# Designing a minibinder against a phage tail protein

A phenylalanine on one strand of this Pseudomonadota phage tail protein marks where two helices of the starting minibinder meet the target. Leucines and a tryptophan lie nearby, with arginines around them.

Target, possibly one domain of the protein: MDLDFVIGRLKAATTGFKAIGGAADMDAALAGAVTVPSAFVIPLADQASEQAHTGTYDETDLNEFGVVLAVSNLRDTRGAAALATLAPIRAQVRGALAGWVPDEDTGEPVTKVRGQLLRFDGDGRLWWIDRFVWKSFYRSNP

Starting binder: SNLSFKSEEEIYDYIERWFEERGLDIEENRLFIREILDDYAKGKREAAVSKVELLQKAMELFNN

Predicted structure:
Amino acid sequence: MDLDFVIGRLKAATTGFKAIGGAADMDAALAGAVTVPSAFVIPLADQASEQAHTGTYDETDLNEFGVVLAVSNLRDTRGAAALATLAPIRAQVRGALAGWVPDEDTGEPVTKVRGQLLRFDGDGRLWWIDRFVWKSFYRSNP
Amino acid sequence: SNLSFKSEEEIYDYIERWFEERGLDIEENRLFIREILDDYAKGKREAAVSKVELLQKAMELFNN
Repeated sequence: MDLDFVIGRLKAATTGFKAIGGAADMDAALAGAVTVPSAFVIPLADQASEQAHTGTYDETDLNEFGVVLAVSNLRDTRGAAALATLAPIRAQVRGALAGWVPDEDTGEPVTKVRGQLLRFDGDGRLWWIDRFVWKSFYRSNP
Repeated sequence: SNLSFKSEEEIYDYIERWFEERGLDIEENRLFIREILDDYAKGKREAAVSKVELLQKAMELFNN
């Protein structure tokens, strides 16, 4: 699943992130020191629904992706201040993506499913994920 | 902190009851709950309690 269009949308429609990237950028951040606040757009799942017609192949894909958010507050090792820092950042991501129609030809909006706390490091870094779905369509007409 | 636990089972039962009372889905938080239980198993009891409190604050803040 190519998610560059989501990354581009976040870069255009949000402010205050020190990094916005994909899965490879998240892997690099996990191997080193993550800069905060950061957003990482990650593929999660897709489900294909097929309907075959004479002379065509049609597919509706329900694509799930996540926006992983890394934030910190170095003064609060228990995480409450990091949660407060996270709230406006989550609101920006939701405002950029929920209801957004990436492809005007299909008219299918991105919708939010749900979010959850992923991780809290002992040095005040908090990791959160918000999950989104988007329908895409594929038709092969040789 | 006012919370004290004597076993991993006690931690899980406390979280489960807290979620049930509020109509929250505990299964969608299983990864973070595992971190809590792992901290407790490693003897990091204060860290485990702090994470229980953090989880509660996150659910109160974001599940409206």

Nothing here is measured in a lab: the structures are computed, and each effect is judged by how a prediction model rates the interface.

That phenylalanine is target F120, contacted by binder F32 from helix 2 and L54 from helix 3. Residues numbered up to 64 below are the binder's; higher numbers are the target's. Each round modifies the baseline, the best design so far.

## Round 1: E28Y, E35K, S50Q, F62L

E28 forms a salt bridge with target R114, E35 rests on R119, S50 grazes R78, and F62 contacts L86, A87, R90 and W128. Predicted binding is much weaker, with no reliable pose. Removing two acids and adding a lysine may suit this arginine-rich surface poorly.

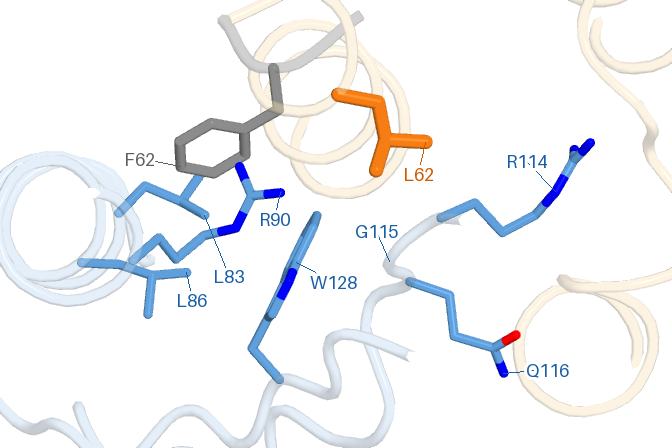
F62L near target L86, R90 and W128, with the old side chain gray, the new one orange and target residues blue. In every panel, a dashed line is a polar contact in that particular model; the description keeps to bonds found in a majority of the models.

## Round 2: S50A, E53R

S50 only brushes target R78, and E53 has no steady partner. The pair is predicted to be deleterious, and the binder's placement becomes uncertain. An arginine at 53 could be repelled by R78.

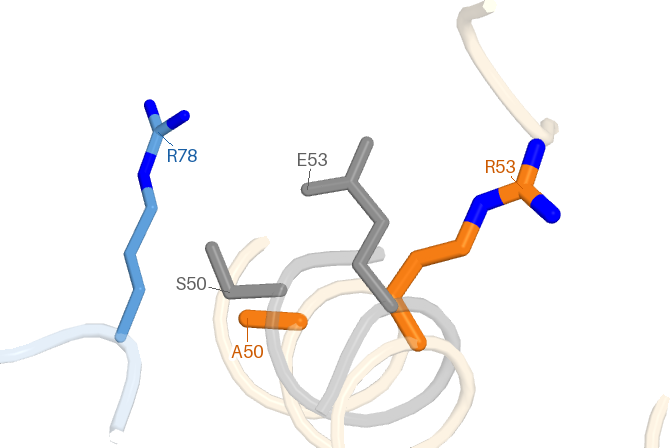
S50A and E53R beside target R78.

## Round 3: F32I, E35A, L54D, A58F

F32 lies on target L117, R119 and F120, E35 on R119, and A58 on L83. L54 sits among G79, L83, L117, F120 and L126. Predicted affinity is far lower, and no convincing complex emerges. Burying aspartate in that greasy patch is one likely cost.

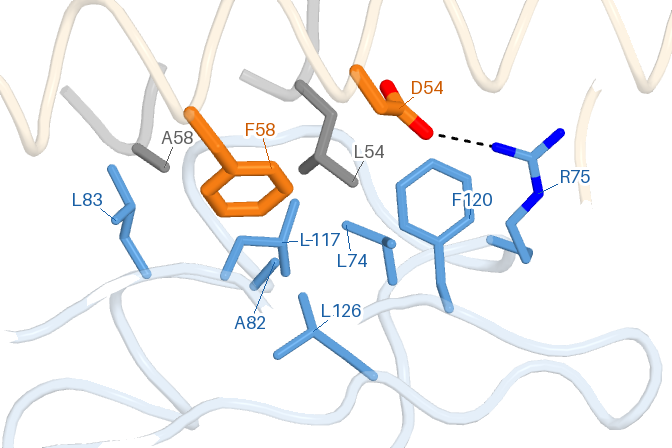
L54D and A58F with target L83, L117, F120 and L126.

## Round 4: E35Q, L54I, L55A, L61E

Besides E35 on target R119 and L54 in the hydrophobic patch, this changes L55, which skims L117, and L61, which contacts L83. The modelled interaction gets much weaker, leaving no dependable pose. Helix 3 loses three leucines at once, probably disturbing its nonpolar face.

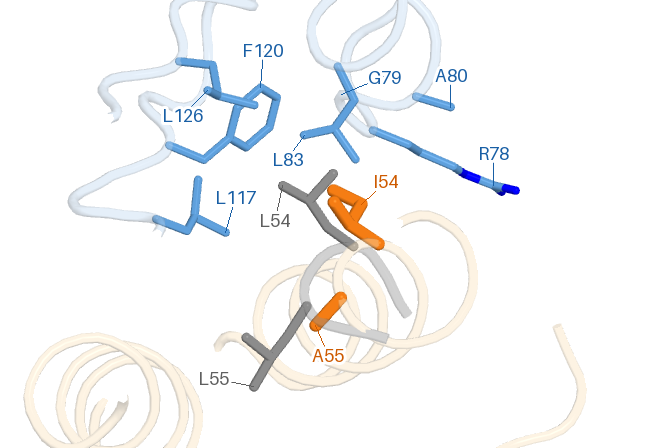
L54I and L55A overlaid on the baseline pose, near target L83, L117 and F120.

## Round 5: E28L, F62Y

E28 pairs with target R114, while F62 lies against R90 and W128. Together the substitutions are predicted to be neutral. L28 loses the salt bridge but keeps its R114 contact and backbone hydrogen bond to Q116. Y62 hydrogen-bonds to the backbone of L83 and A87, and K51 to that of F120. Either the salt bridge matters little or these gains offset it.

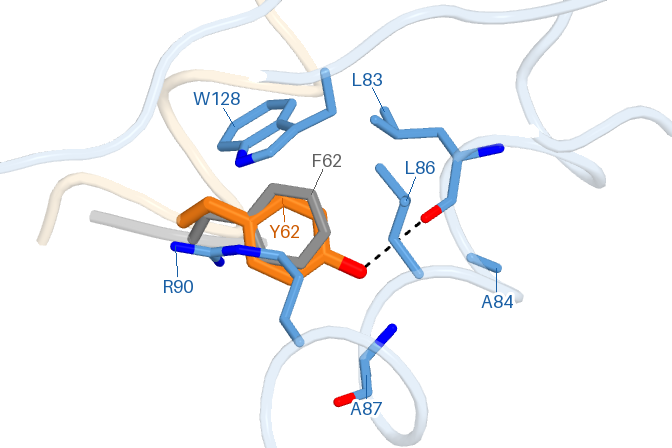
F62Y among target L83, A87, R90 and W128.

## Round 6: E28W, F32A, K57W, F62Y

E28 and F32 contact the target strand from R114 to F120, K57 grazes A80 and L83, and F62 meets W128. Predicted binding is far weaker, without a trustworthy pose. Tyrosine at 62 is tolerated in round 5, so suspicion falls on the lost F32 ring or the bulky tryptophans.

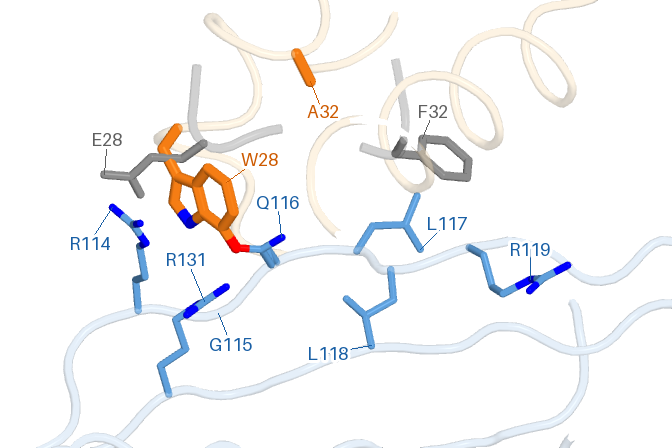
E28W and F32A along target R114 to R119.

## Round 7: E35Q, S50A

E35 leans on target R119, and S50 is at the fringe of R78. Predicted affinity is higher, making this the new baseline. Q35 keeps the R119 contact and adds a hydrogen bond to the F120 backbone, while A50 has no steady contact. Glutamine's amide can donate a hydrogen bond where glutamate cannot, which may explain the gain, though alanine also favors helices. Both substitutions appear in earlier losing combinations, so a group's result says little about each member.

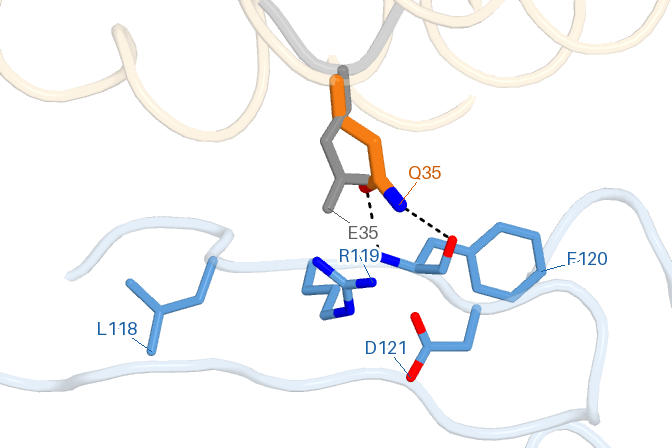
E35Q beside target R119 and F120.

## Round 8: E28R, L31E

E28 has its salt bridge to target R114, and L31 lightly touches L118. The modelled interaction gets weaker. R28 keeps the backbone bond to Q116 but approaches target R131, and E31 makes no steady contact. Charge repulsion and lost nonpolar contact plausibly outweigh a new bond from Q35 to the L118 backbone.

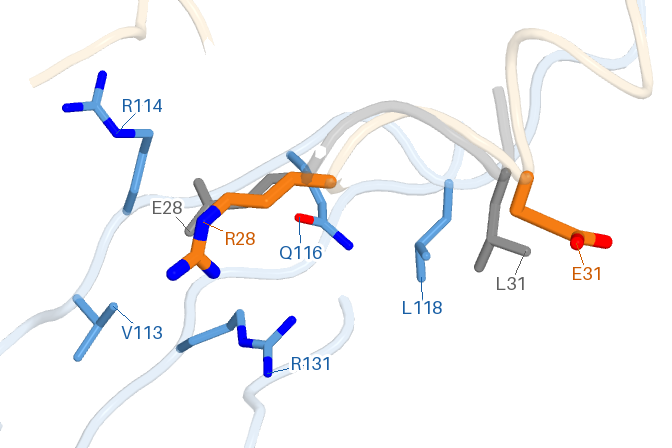
E28R and L31E near target R114, L118 and R131.

## Round 9: N2E, L31N, K51Y, L54I

N2 is in a loop with no steady target contact, L31 skims L118, and K51 and L54 both rest on F120. This set is predicted to be strongly deleterious, and the model cannot settle on a pose. Reshaping two neighbors of F120 together may spoil the fit.

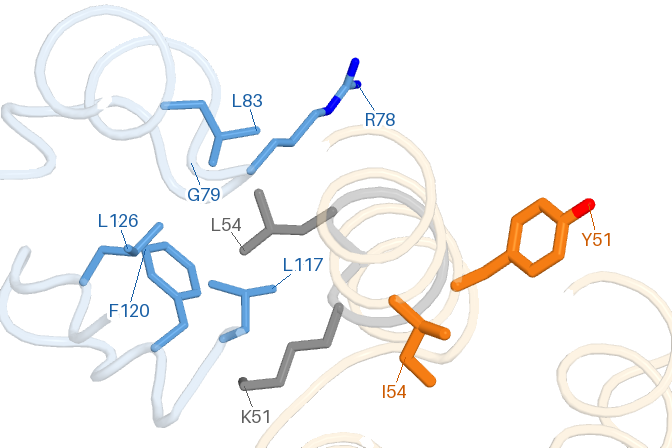
L54I and K51Y overlaid on the baseline pose, around target L117 and F120.

## Round 10: K51E, F62L

K51 lies against target F120, and F62 against L86, A87, R90 and W128. Predicted binding is much weaker. E51 hardly reaches F120, L62 contacts G115 and W128, and A58 gains contact with W128. Glutamate may cover the F120 ring less well than lysine's longer hydrocarbon stem, but the two effects cannot be separated.

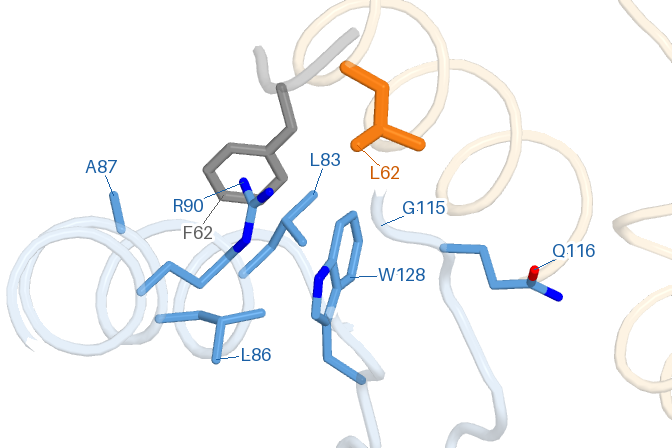
F62L with target R90, G115 and W128.

## Round 11: F32W, K51R, L55V, L61M

F32 spans target L117 to F120, and K51 contacts F120. L55 and L61 just brush L117 and L83, respectively. Predicted affinity is far lower, with no credible placement. Each substitution keeps its chemical class, suggesting that shape matters here too.

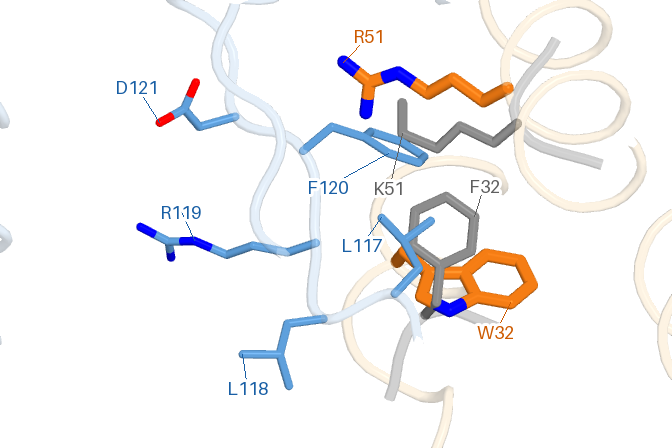
F32W and K51R near target L117 to D121.

## Round 12: L31I, R45A, K57Q, M59Q

L31 grazes target L118 and K57 rests on L83, while R45 and M59 have no steady partners. The modelled interaction gets stronger, and all four carry forward. I31 now packs against L118, Q57 only skims A80 and L83, and A45 and Q59 still lack steady contacts. Better packing could help, as could shedding two positive charges when facing an arginine-rich site.

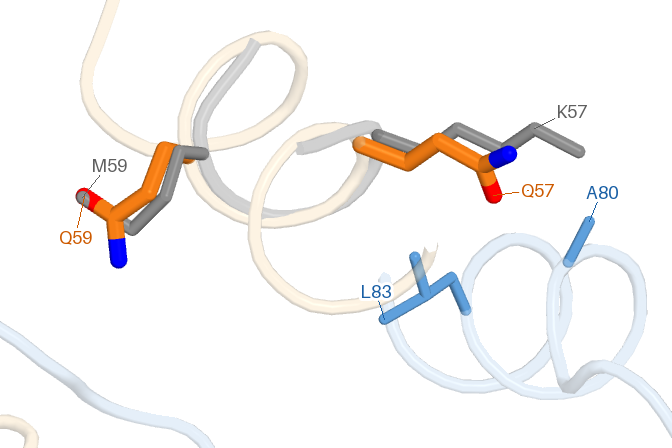
K57Q and M59Q, with target A80 and L83.

## Round 13: E28Q, L54I

In this baseline, E28 forms salt bridges with target R114 and R131, and L54 contacts G79, L83, L117 and F120. Predicted binding is much weaker. Q28 hydrogen-bonds to R114 instead, and I54 trades L117 for L126. I31 and F32 lose L118, Q35 moves its hydrogen bond from F120 to L118, and K51 bonds to the F120 backbone. Since round 5 tolerates an uncharged residue at 28, isoleucine's branching near the backbone is the likelier problem.

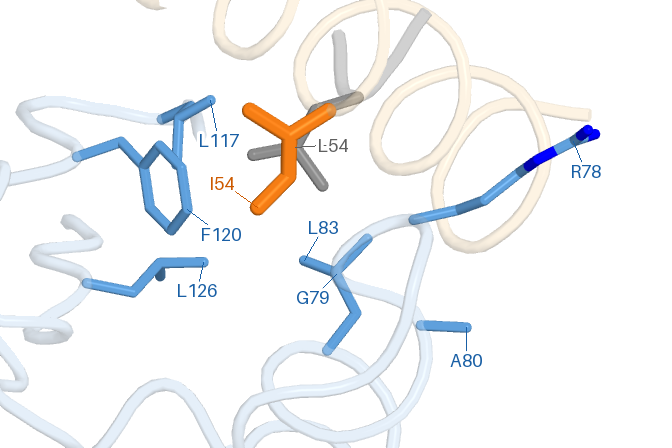
L54I among target L83, L117, F120 and L126.

## Round 14: Q35L, L54Y

Q35 hydrogen-bonds to the target F120 backbone, and L54 occupies the patch beside that residue. The pair is predicted to be highly deleterious, yielding no reliable complex. Leucine's side chain cannot make that bond, and tyrosine may be too large for the patch.

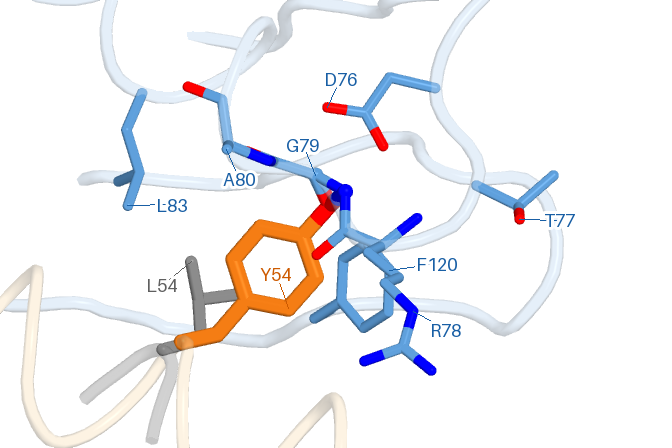
L54Y near target G79, L83 and F120.

## Round 15: K51F, L55H

K51 contacts target F120, and L55 lightly touches L117. The modelled interaction gets far weaker, and the pose is unresolved. Two rigid rings on neighboring helical turns may crowd the interface.

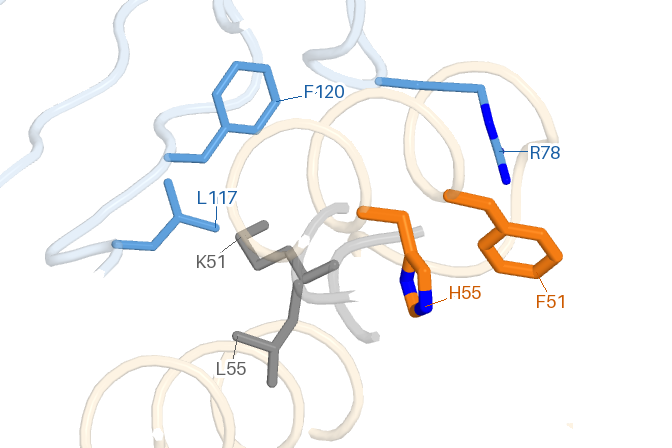
K51F and L55H overlaid on the baseline pose, near target L117 and F120.

## Round 16: E28A, F62V

E28 engages target R114, Q116 and R131, while F62 contacts L83, L86, A87, R90 and W128. The substitutions are predicted to be beneficial and become the baseline. A28 touches only Q116. V62 lies on G115 and makes backbone hydrogen bonds to G115 and K112. L61 gains W128, the backbones of L61 and N64 bond to R90, and A58 leaves L83. The smaller valine seemingly lets the binder's C-terminal end settle differently, though its effect is not isolated from E28A.

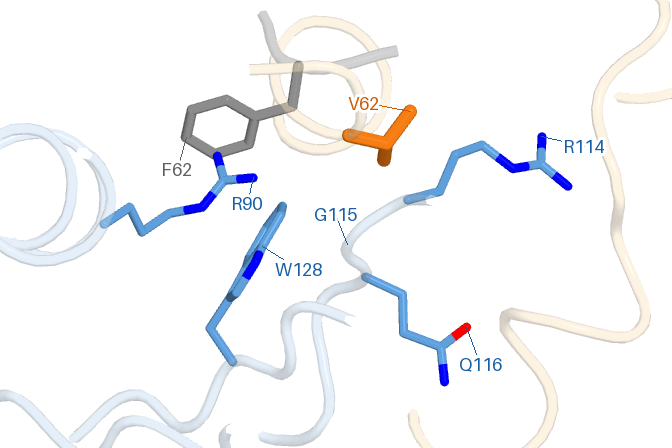
F62V with the previous binder overlaid on the new pose, near target R90, G115 and W128.

## Round 17: A50T, K51E

A50 is on the edge of target R78, and K51 rests on F120. Predicted affinity is much lower, with no convincing pose. As in round 10, glutamate may cover F120 poorly; threonine is also less favorable in a helix than alanine.

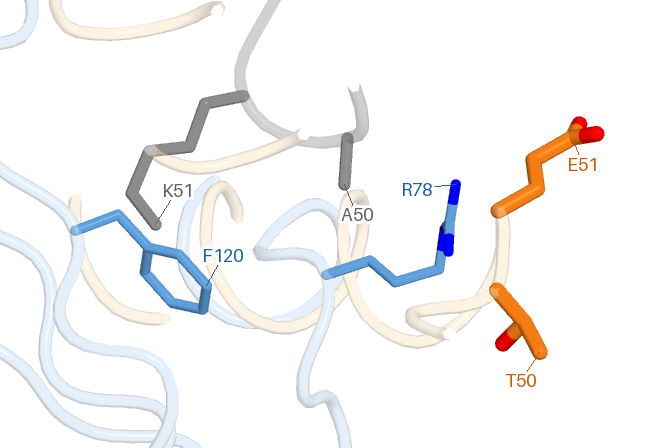
K51E and A50T overlaid on the baseline pose, beside target R78 and F120.

## Round 18: I31M, N63I

I31 packs against target L118, and N63, in the binder's tail, brushes K112, V113 and R114. Predicted binding is far weaker. M31 only grazes L118, I63 skims just K112, and A58 regains L83. These modest changes do not fully explain so large a drop.

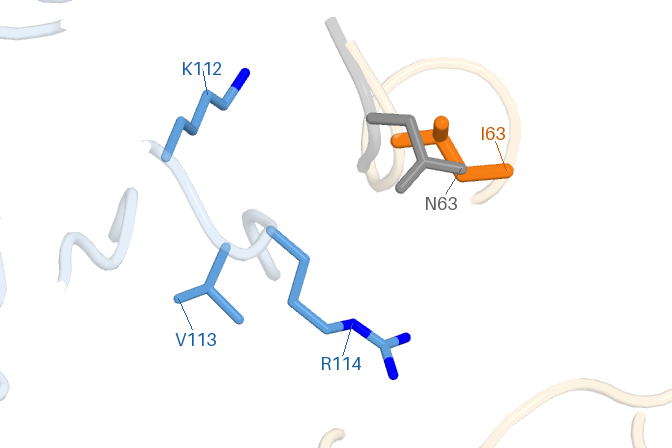
N63I near target K112, V113 and R114.

## Round 19: A28H, A58I

A28 sits against target Q116, and A58 against L117 and W128. The modelled interaction gets much weaker, and no dependable pose remains. A58 probably has little room to grow, though histidine may contribute too.

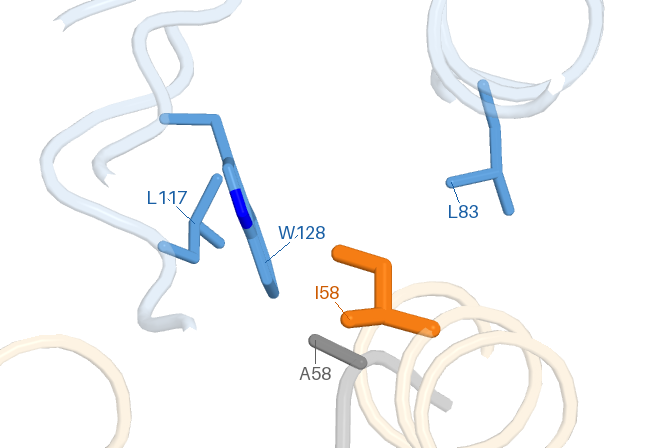
A58I among target L83, L117 and W128.

## The best design

The round 16 design is the best overall, with a confidently modelled interface and much stronger predicted binding than the start. It carries E28A, L31I, E35Q, R45A, S50A, K57Q, M59Q and F62V.

Its sequence: SNLSFKSEEEIYDYIERWFEERGLDIEANRIFIRQILDDYAKGKAEAAVAKVELLQQAQELVNN

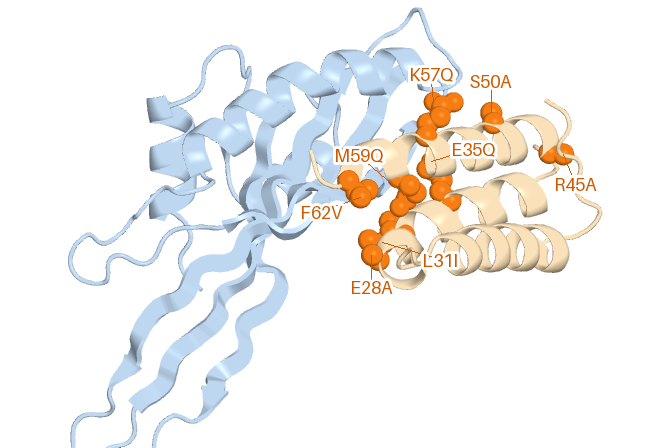
The final complex, with the target pale blue, the binder pale orange and side chains that differ from the start as orange spheres.

## What this target wants from a binder

The predictions favor closely fitted nonpolar side chains over target L83, L117, L118, F120 and W128. On the binder, that means leucine at 54 and 61, phenylalanine at 32, isoleucine at 31 and a small alanine at 58, with lysine at 51 resting on F120. Every substitution is tested in combination, so these preferences are inferences.

Around that core, the predictions favor glutamine at 35 to bond with the F120 backbone, and glutamate at 53, which forms a salt bridge with target R78 in the best design. Valine at 62 accompanies backbone bonds from the binder's end to target R90, K112 and G115. Position 28 can be alanine, without its original salt bridges.

The predictions argue against new positive charges near the target's arginines, acids at 31, 51, 54 or 61, and bulk at 58. Above all, avoid replacing F32, K51 or L54, even conservatively: every variant that does so has much weaker predicted binding.